# Editing a minibinder against a NifU domain protein

The target is the NIF system FeS cluster assembly NifU N-terminal domain-containing protein from Mesomycoplasma conjunctivae.

Target sequence: MQSANNLVNDETVCKTGQFYYNNYCDDAIALEIEIKNGKIVQVKTCAHGCTILKSAANLIANQILDKNLQDVKKLLSDYQKMLENQEINLDLQDLNALVNTKNHKNRLVCATLFSVAIREKIKEFEDG

Starting binder sequence: SNMKKVKESEIEKLGDYIFLMSILEDVKENGEKSLEPGYTIDDAIQEVKNVLEKFPDDKDLKELLKQLKEAKN

Predicted complex (target, then binder):
């Protein structure tokens, strides 16, 4: 089943969110996360860019719901390793669809932009 | 728990779709010359056809094939 175009932009995040960019793909993504009792309970996004960005954002957002922040950090670390090493990690489930992104020159940055944004939002919460 | 199972072949199909959609996006925006040296829109068309052999009823792949053929012209 194709999840690349299932990402639904949140109108408020699109208007008021802090956007993360990469200059290579013209990708832009903003997000808001709600954290309750140390777990992510809601993720809202606004994404403009390629199918790889939108697919990564949708798949990651779905997998981090209801996870505590340490498990989210581990998932993002495992995801980065999977992309760099091009090795399936069964714990990443459908994120493994992106395993060969590195073969496509300059597409790795598209696949990692959302994870960078999530790490920044978690850091802001923890520093607050 | 009735977690949605995703078989390896479905994950491979999703990955192929994402890549081939990105090829279509590149061709529509910047033309076939924007693709990696030695890789052509005909290669992408053949790859979609190969995936369709495994998933002949997949509507997203059928539409992607149609759009790649249109973009070739």
């Amino acid at each position: 089943m194709q999840s690349a175009n299932n990402l639904v932009n949140d109108e408020t995040v699109c208007k008021t969110g802090q956007f993360y960019y990469n200059n290579y793909c013209d990708d832009a993504i903003a997000l808001e996360i709600e954290i309750k009792n140390g777990k992510i309970v809601q993720v809202k996004t606004c994404a403009h860019g390629c199918t790889i960005l939108k697919s990564a954002a949708n798949l990651i957002a779905n997998q981090i719901l209801d996870k505590n922040l340490q498990d989210v950090k581990k998932l993002l670390s495992d995801y980065q390793k999977m992309l760099e090493n091009q090795e399936i990690n069964l714990d990443l489930q459908d994120l493994n669809a992106l395993v060969n992104t590195k073969n496509h020159k300059n597409r790795l940055v598209c696949a990692t932009l959302f994870s960078v944004a999530i790490r920044e939002k978690i850091k802001e919460f923890e520093d607050g | 728990s009735n977690m949605k199972k995703v078989k390896e072949s479905e994950i491979e199909k999703l990955g192929d779709y994402i890549f081939l959609m990105s090829i279509l996006e590149d061709v529509k925006e910047n033309g076939e010359k924007s693709l990696e040296p030695g890789y052509t829109i005909d290669d992408a068309i053949q790859e979609v056809k190969n995936v369709l052999e495994k998933f002949p009823d997949d509507k997203d792949l059928k539409e992607l094939l149609k759009q790649l053929k249109e973009a070739k012209n």

All structures and changes in binding described here come from computation, with none measured in an experiment.

## 1. Glu10, Tyr17 and Asp58

What happens if the binder changes glutamate 10 to arginine, tyrosine 17 to leucine and aspartate 58 to glycine? Of these, only Tyr17 reaches the target, grazing its Asn5.

The variant scores below the starting design and is dropped. The binder shifts, gaining a salt bridge from Arg10 to target Asp94 and a hydrogen bond from its Ser34 backbone to target Lys105, while Leu17 has no lasting contact. New bonds alone do not guarantee a better design.

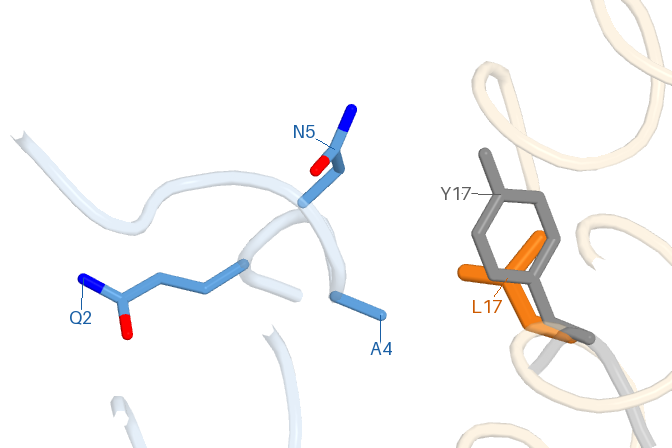
Tyrosine 17 to leucine near target Gln2, Ala4 and Asn5, with the old side chain gray, the new one orange and target residues blue. Throughout, dashed lines are the polar contacts of just the one model drawn; the text counts only contacts that most of the models share.

## 2. Ile11, Leu14 and Met21

Can the binder's first helix take isoleucine 11 to alanine, leucine 14 to glutamine and methionine 21 to leucine? Ile11 rests against target Asp94, Asn96 and Ala97, Leu14 against that same alanine, and Met21 against target Thr51.

The set is predicted to be very damaging and is discarded. The binder can no longer be placed reliably. Lost nonpolar packing around target Ala97 is a plausible cause, though no single edit can be blamed.

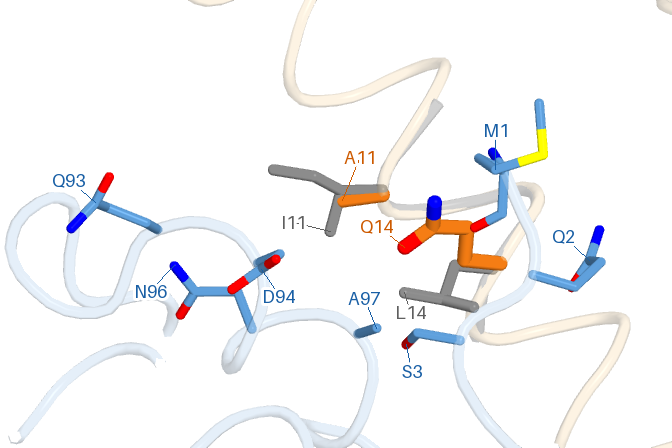
Isoleucine 11 to alanine and leucine 14 to glutamine, overlaid on the earlier pose near target Asp94, Asn96 and Ala97.

## 3. Glu10, Glu25 and Asp26

What if three binder acids turn neutral: glutamate 10 to alanine, glutamate 25 to asparagine and aspartate 26 to asparagine? Glu10 has no regular partner, Glu25 hydrogen-bonds to the backbone and side chain of target Thr51, and Asp26 forms a salt bridge with target Arg107.

The calculation strongly disfavors this, so the acids stay. Asn25 keeps only the side-chain bond and Asn26 merely brushes the arginine. A new hydrogen bond from binder Asp60 to target Gln2 apparently cannot offset weakening both anchors.

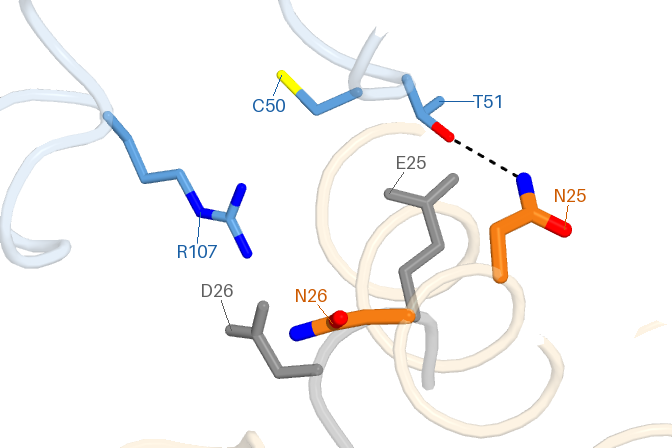
Glutamate 25 to asparagine and aspartate 26 to asparagine, with target Cys50, Thr51 and Arg107.

## 4. Leu14, Gly15 and Tyr17

How does the binder fare with leucine 14 to arginine, glycine 15 to tyrosine and tyrosine 17 to isoleucine? Leu14 leans on target Ala97, which Gly15 just reaches, and Tyr17 skims target Asn5.

It scores far below the best design so far, which stands. No dependable binding pose emerges. Added charge and bulk may crowd the surface around target Ala97.

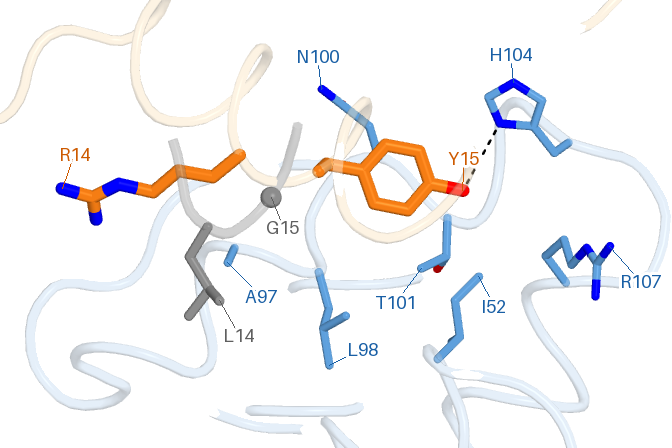
Glycine 15 to tyrosine and leucine 14 to arginine, with target residues including Ala97, Leu98 and Thr101.

## 5. Ile11, Glu25 and Asp26

What follows from isoleucine 11 to valine, glutamate 25 to glycine and aspartate 26 to glutamate? These binder residues respectively meet the target's patch around Ala97, its Thr51 and its Arg107.

The edits are expected to reduce affinity sharply, and none is kept. The binder's position becomes uncertain. Glycine has no side chain to bond with target Thr51, making it a likely suspect, but the three effects are entangled.

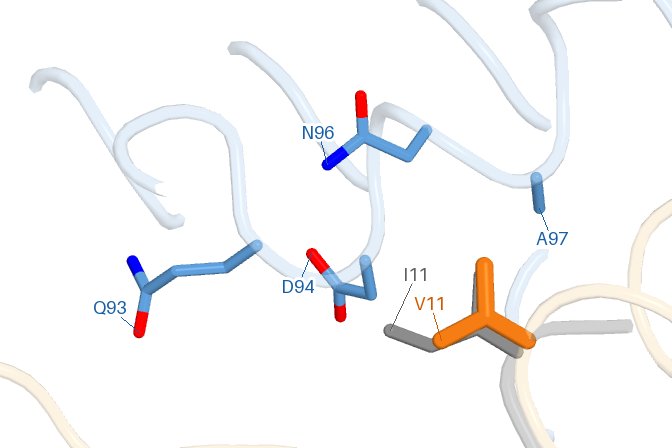
Isoleucine 11 to valine, with target Gln93, Asp94, Asn96 and Ala97.

## 6. Phe19, Glu25 and Asp60

Binder Phe19 lies against target His104, Glu25 bonds to target Thr51, and Asp60, in the third helix, meets target Gln2. What comes of phenylalanine 19 to valine, glutamate 25 to leucine and aspartate 60 to histidine?

This step is predicted to be harmful and is set aside. In a different pose, Val19 contacts target Asn100, Thr101 and His104, but His60 loses its partner and Leu25 only grazes target Met1 and Thr51. Leucine's side chain cannot hydrogen-bond, which may outweigh the broader packing at position 19.

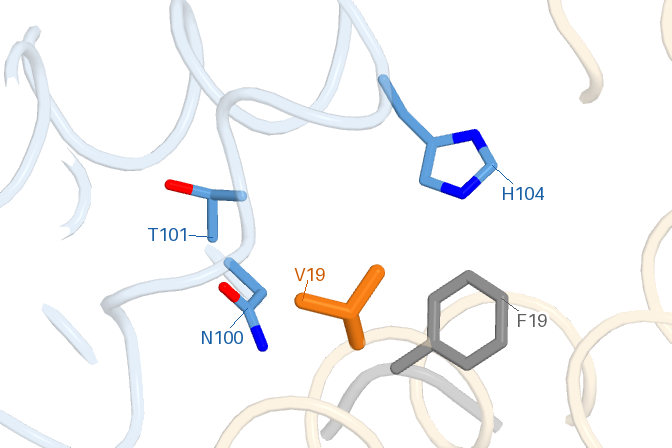
Phenylalanine 19 to valine, with target Asn100, Thr101 and His104.

## 7. Ser22

Binder Ser22 sits in the first helix, in faint contact with target Ile52 and Arg107. What does serine 22 to histidine do?

It is predicted to be tolerated, with no clear gain, so serine stays. His22 presses against both residues and hydrogen-bonds to the arginine, while binder Phe19 picks up target Ile52, Leu98 and Thr101. The extra contacts do not explain the flat result.

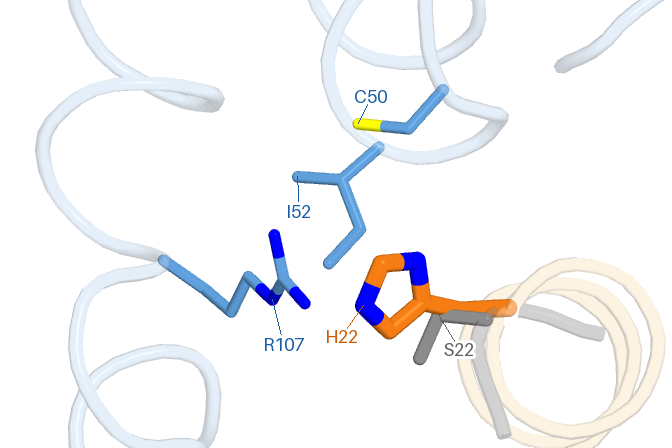
Serine 22 to histidine, with target Cys50, Ile52 and Arg107.

## 8. Ile11, Ser22 and Glu36

How about isoleucine 11 to leucine, serine 22 to alanine and glutamate 36 to glutamine? In the binder, Ile11 covers target Asp94, Asn96 and Ala97, Ser22 brushes target Ile52 and Arg107, and the loop residue Glu36 lies against target Lys105.

The variant scores about level with the best design so far and is not adopted. Leu11 keeps the same partners, suggesting that a similarly sized nonpolar group serves here. Ala22 settles against target Ile52, binder Phe19 gains the same contacts as in step 7, and Gln36 only skims target Asn103.

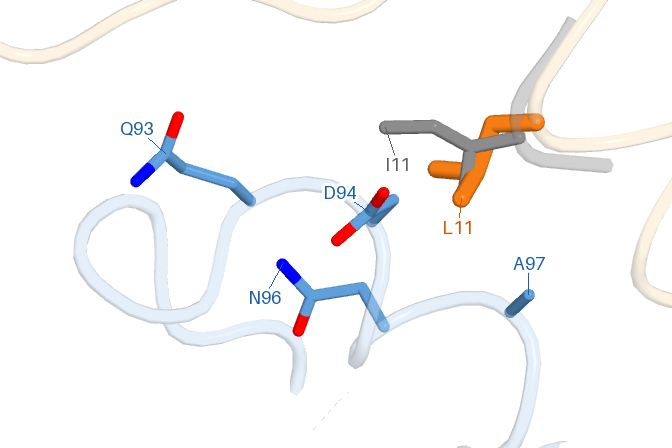
Isoleucine 11 to leucine, with target Gln93, Asp94, Asn96 and Ala97.

## 9. Tyr17, Asp26 and Asp60

What should we expect from tyrosine 17 to glutamate, aspartate 26 to asparagine and aspartate 60 to glutamine? In order, the old binder residues graze the target's Asn5, pair with its Arg107 and rest on its Gln2.

The calculation disfavors the combination, and it is dropped. Glu17 finds no partner, Gln60 just reaches target Ser3, and binder Met21 leaves target Thr51. As in step 3, Asn26 forfeits the salt bridge, hinting that negative charge matters there.

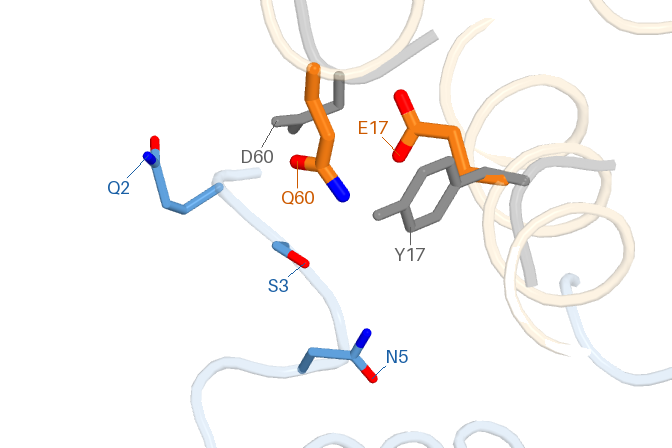
Aspartate 60 to glutamine and tyrosine 17 to glutamate, with target Gln2, Ser3 and Asn5.

## 10. Lys54

Lys54, in the binder's second helix, has no lasting contact with the target. Does lysine 54 to glutamine matter?

The edit is predicted to be harmless but offers no advantage, and is not kept. Glutamine also stays clear of the target, which probably explains the indifference.

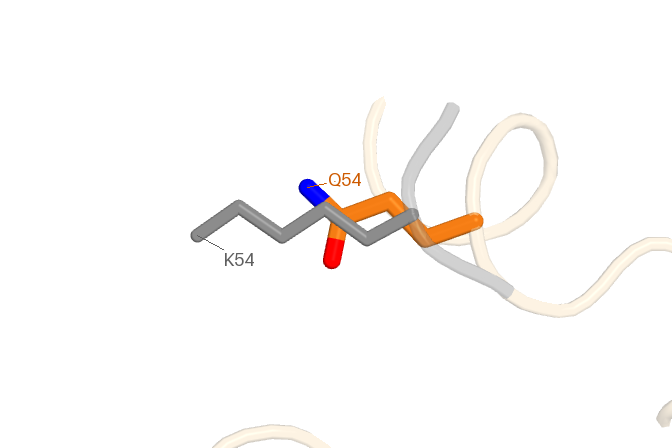
Lysine 54 to glutamine, with no target residue near enough to draw.

## 11. Lys13, Glu25 and Asp26

Binder Lys13 lightly touches target Met1, while Glu25 and Asp26 hold target Thr51 and Arg107. Where do lysine 13 to alanine, glutamate 25 to methionine and aspartate 26 to glutamate lead?

Together they are predicted to be very harmful, and all are discarded. Each new side chain makes only glancing contact with the old partner, and binder Met21 loses target Thr51. The missing hydrogen bonds at position 25 may loosen this stretch of helix, so Glu26 cannot be judged on its own.

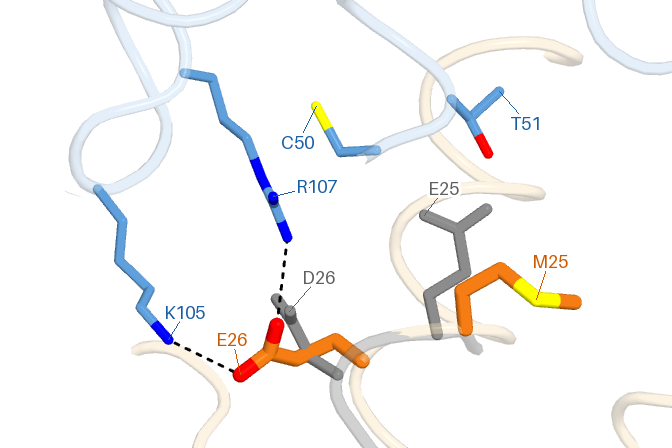
Glutamate 25 to methionine and aspartate 26 to glutamate, with target Cys50, Thr51, Lys105 and Arg107.

## 12. Leu14

Binder Leu14 sits against target Ala97. What does leucine 14 to arginine do by itself?

It is expected to reduce affinity, so the starting sequence remains the best design so far. Yet Arg14 contacts target Met1 and Ala97 and forms a salt bridge with target Asp94. Perhaps stripping water from a charged group at this largely nonpolar spot costs more than the bridge returns.

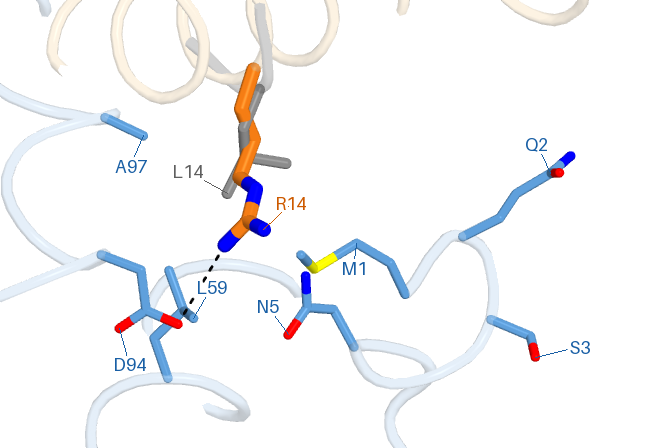
Leucine 14 to arginine, with target residues including Met1, Asp94 and Ala97.

## 13. Val6, Phe19 and Glu29

What about valine 6 to serine, phenylalanine 19 to isoleucine and glutamate 29 to lysine? All lie in the binder's first helix, and only Phe19 has a regular partner, target His104.

The variant scores above the start and becomes the best design so far. Ser6 stays free, Ile19 contacts target Asn100 and His104, and Lys29 forms a salt bridge with the target's own Asp26. Binder Ser22 gains hydrogen bonds to the backbone of target Thr51 and Ile52, and binder Ile23 meets target His104, although Ile11 loses target Asp94. Replacing repulsion with attraction at position 29 probably helps, as may the fit of Ile19, but neither is tested alone.

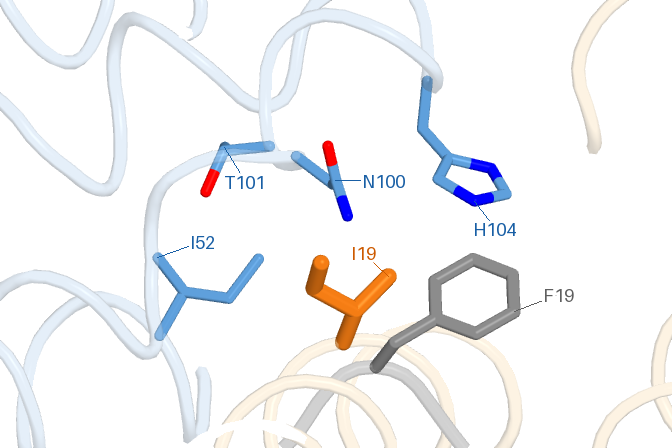
Phenylalanine 19 to isoleucine, with target Ile52, Asn100, Thr101 and His104.

## 14. Glu12

Binder Glu12, also in the first helix, has no consistent target partner. Does glutamate 12 to lysine change anything?

The edit is predicted to be advantageous and is carried forward. Lys12 has no partner either. Elsewhere, binder Ile19 gains target Thr101, and binder Glu36 loses a hydrogen bond to the backbone of target Lys105. These contacts offer no clear explanation, though a longer-range electrostatic effect is possible.

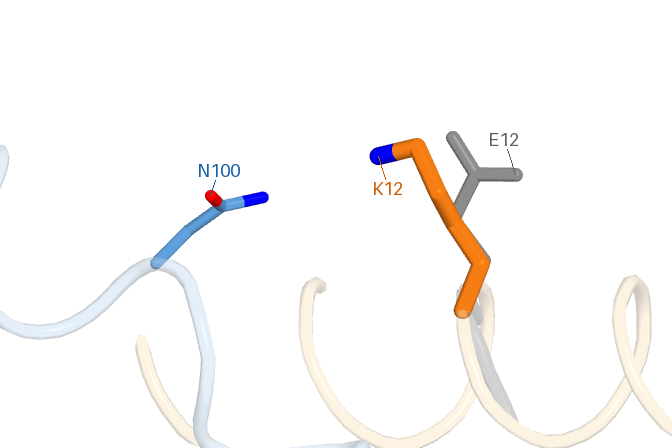
Glutamate 12 to lysine, with target Asn100.

## 15. Ile23

Binder Ile23 now makes light contact with target His104 and Arg107. How does isoleucine 23 to asparagine fare?

It is disfavored by the calculation, and isoleucine stays. Asn23 hydrogen-bonds to target Arg107, binder Tyr17 bonds to target Asn5, and binder Leu61 meets target Met1. However, binder Glu36 and Tyr39 both come away from target His104, suggesting that isoleucine supports useful packing around that ring.

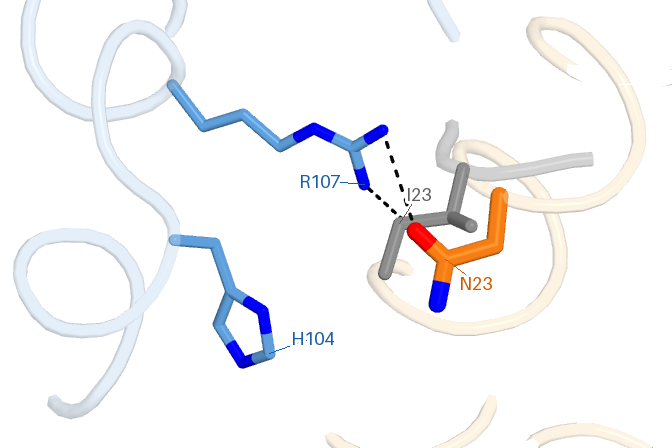
Isoleucine 23 to asparagine, with target His104 and Arg107.

## 16. Ile18, Glu25 and Lys29

What results from isoleucine 18 to asparagine, glutamate 25 to tyrosine and lysine 29 to asparagine? Binder Ile18 nestles among target Ala4, Thr51, Ile52, Ser55 and Leu98. Binder Glu25 touches target Cys50 and bonds to Thr51 beside it, and Lys29 pairs with target Asp26.

The variant scores far below the best design so far and is dropped. The binder sits differently, with Asn18 skimming target Met1 and Ala97, Tyr25 skimming target Asn5 and Thr51, and Asn29 free. Losing nonpolar and polar anchors together is the likely cause.

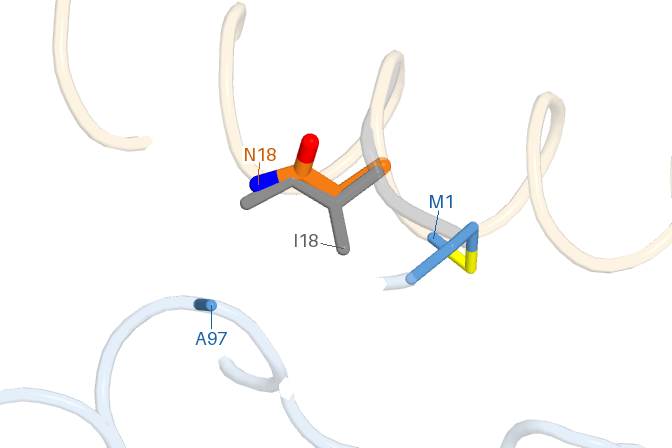
Isoleucine 18 to asparagine near target Met1 and Ala97, with the old binder overlaid on the new pose.

## 17. Asp26, Lys28 and Lys33

Binder Asp26 pairs with target Arg107, while the binder's Lys28 and loop residue Lys33 lack regular partners. What do aspartate 26 to glutamate, lysine 28 to glutamate and lysine 33 to serine do?

They are expected to enhance affinity, and all three join the best design so far. Glu26 keeps the salt bridge, this time with Glu25 intact, while Glu28 and Ser33 stay free. Binder Lys29 adds packing against target Asp26 and Glu36 regains its bond to target Lys105, though Ser22 loses its bond to target Ile52. Glutamate's reach or the altered surface charge may help, but the credit cannot be divided.

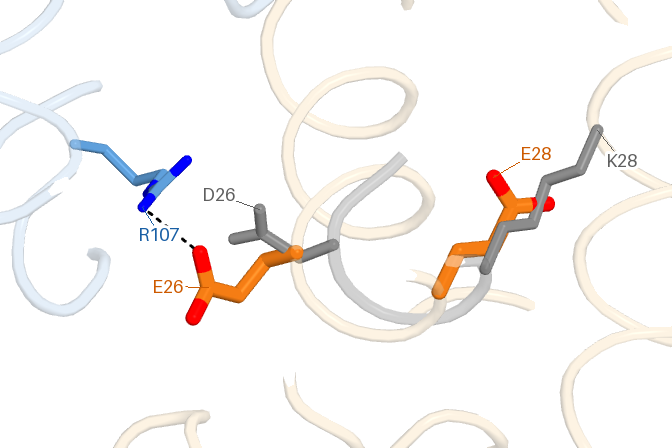
Aspartate 26 to glutamate and lysine 28 to glutamate, with target Arg107.

## 18. Leu14

Binder Leu14 now contacts target Met1, Ala4 and Ala97. What is the effect of leucine 14 to methionine?

The calculation has no real preference, so leucine stays. Met14 meets target Asp94 and Ala97, while binder Glu25 and Lys29 lose packing against target Thr51 and Asp26. Compared with arginine in step 12, methionine probably passes because it remains nonpolar.

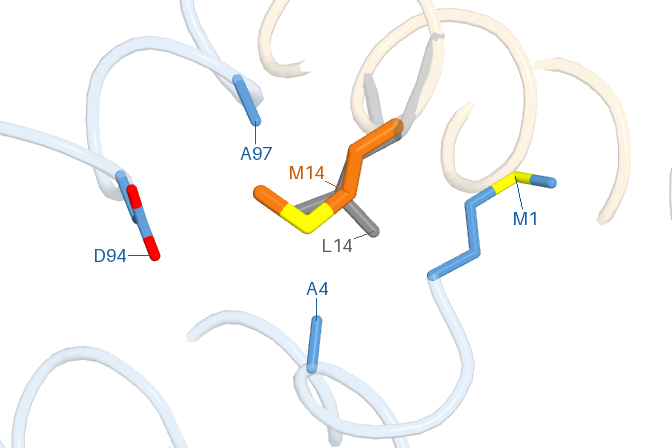
Leucine 14 to methionine, with target Met1, Ala4, Asp94 and Ala97.

## 19. Leu14, Ile19 and Glu25

How does the binder respond to leucine 14 to tyrosine, isoleucine 19 to glutamate and glutamate 25 to lysine? Leu14 touches target Met1, Ala4 and Ala97, Ile19 covers target Asn100, Thr101 and His104, and Glu25 engages target Cys50 and Thr51.

The set is predicted to be severely damaging and is discarded. With no trustworthy pose, we can only infer that extra bulk, charge at a packing site and a reversed charge facing target Thr51 may contribute.

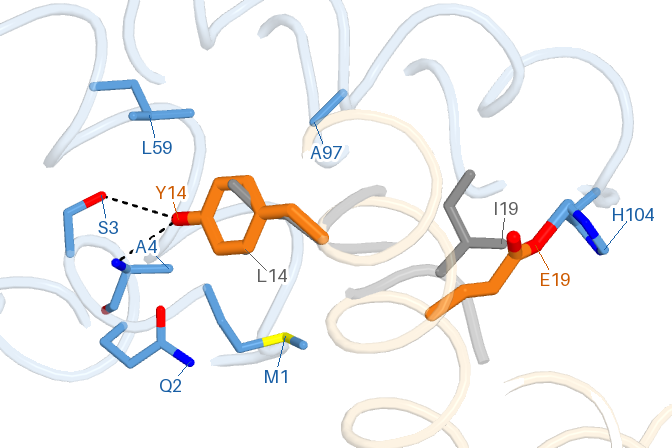
Leucine 14 to tyrosine and isoleucine 19 to glutamate, with target residues including Met1, Ala97 and His104.

## What this target wants

The best design overall comes from step 17 and scores far above the start, with a confidently predicted interface. It carries valine 6 to serine, glutamate 12 to lysine, phenylalanine 19 to isoleucine, aspartate 26 to glutamate, lysine 28 to glutamate, glutamate 29 to lysine and lysine 33 to serine.

Final binder sequence: SNMKKSKESEIKKLGDYIILMSILEEVEKNGESSLEPGYTIDDAIQEVKNVLEKFPDDKDLKELLKQLKEAKN

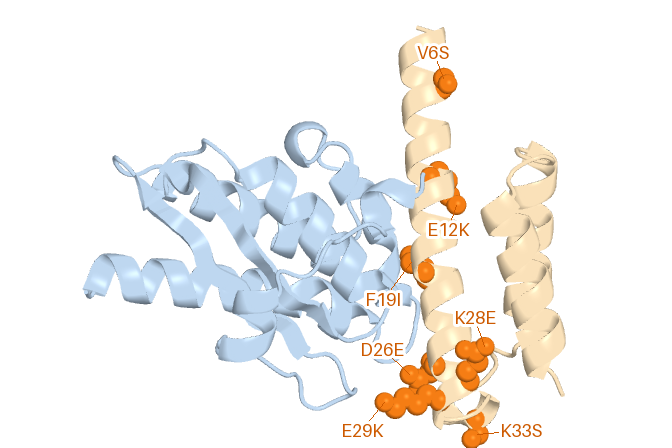
The final complex, with the target pale blue, the binder pale orange and side chains that differ from the start as orange spheres.

The predictions favor a binder whose first helix presents medium-sized nonpolar side chains: Ile11 and Leu14 over target Ala97, Ile18 against target Ile52 and Leu98, Met21 on target Thr51, and Ile19 and Ile23 at target His104. The binder's loop adds Glu36 and Tyr39 around that histidine, and its Asp60 meets target Met1 and Gln2.

They also favor three polar anchors on the binder: Glu25 for target Thr51, an acid at position 26 for target Arg107, and Lys29 for target Asp26. Binder Lys12 is favored without direct contact, and position 22 tolerates serine, alanine or histidine.

The predictions argue against arginine at binder position 14 and asparagine at 23, despite the new bonds each makes. Every variant that replaces binder Glu25 or neutralizes position 26 is also disfavored, although those edits always come with others.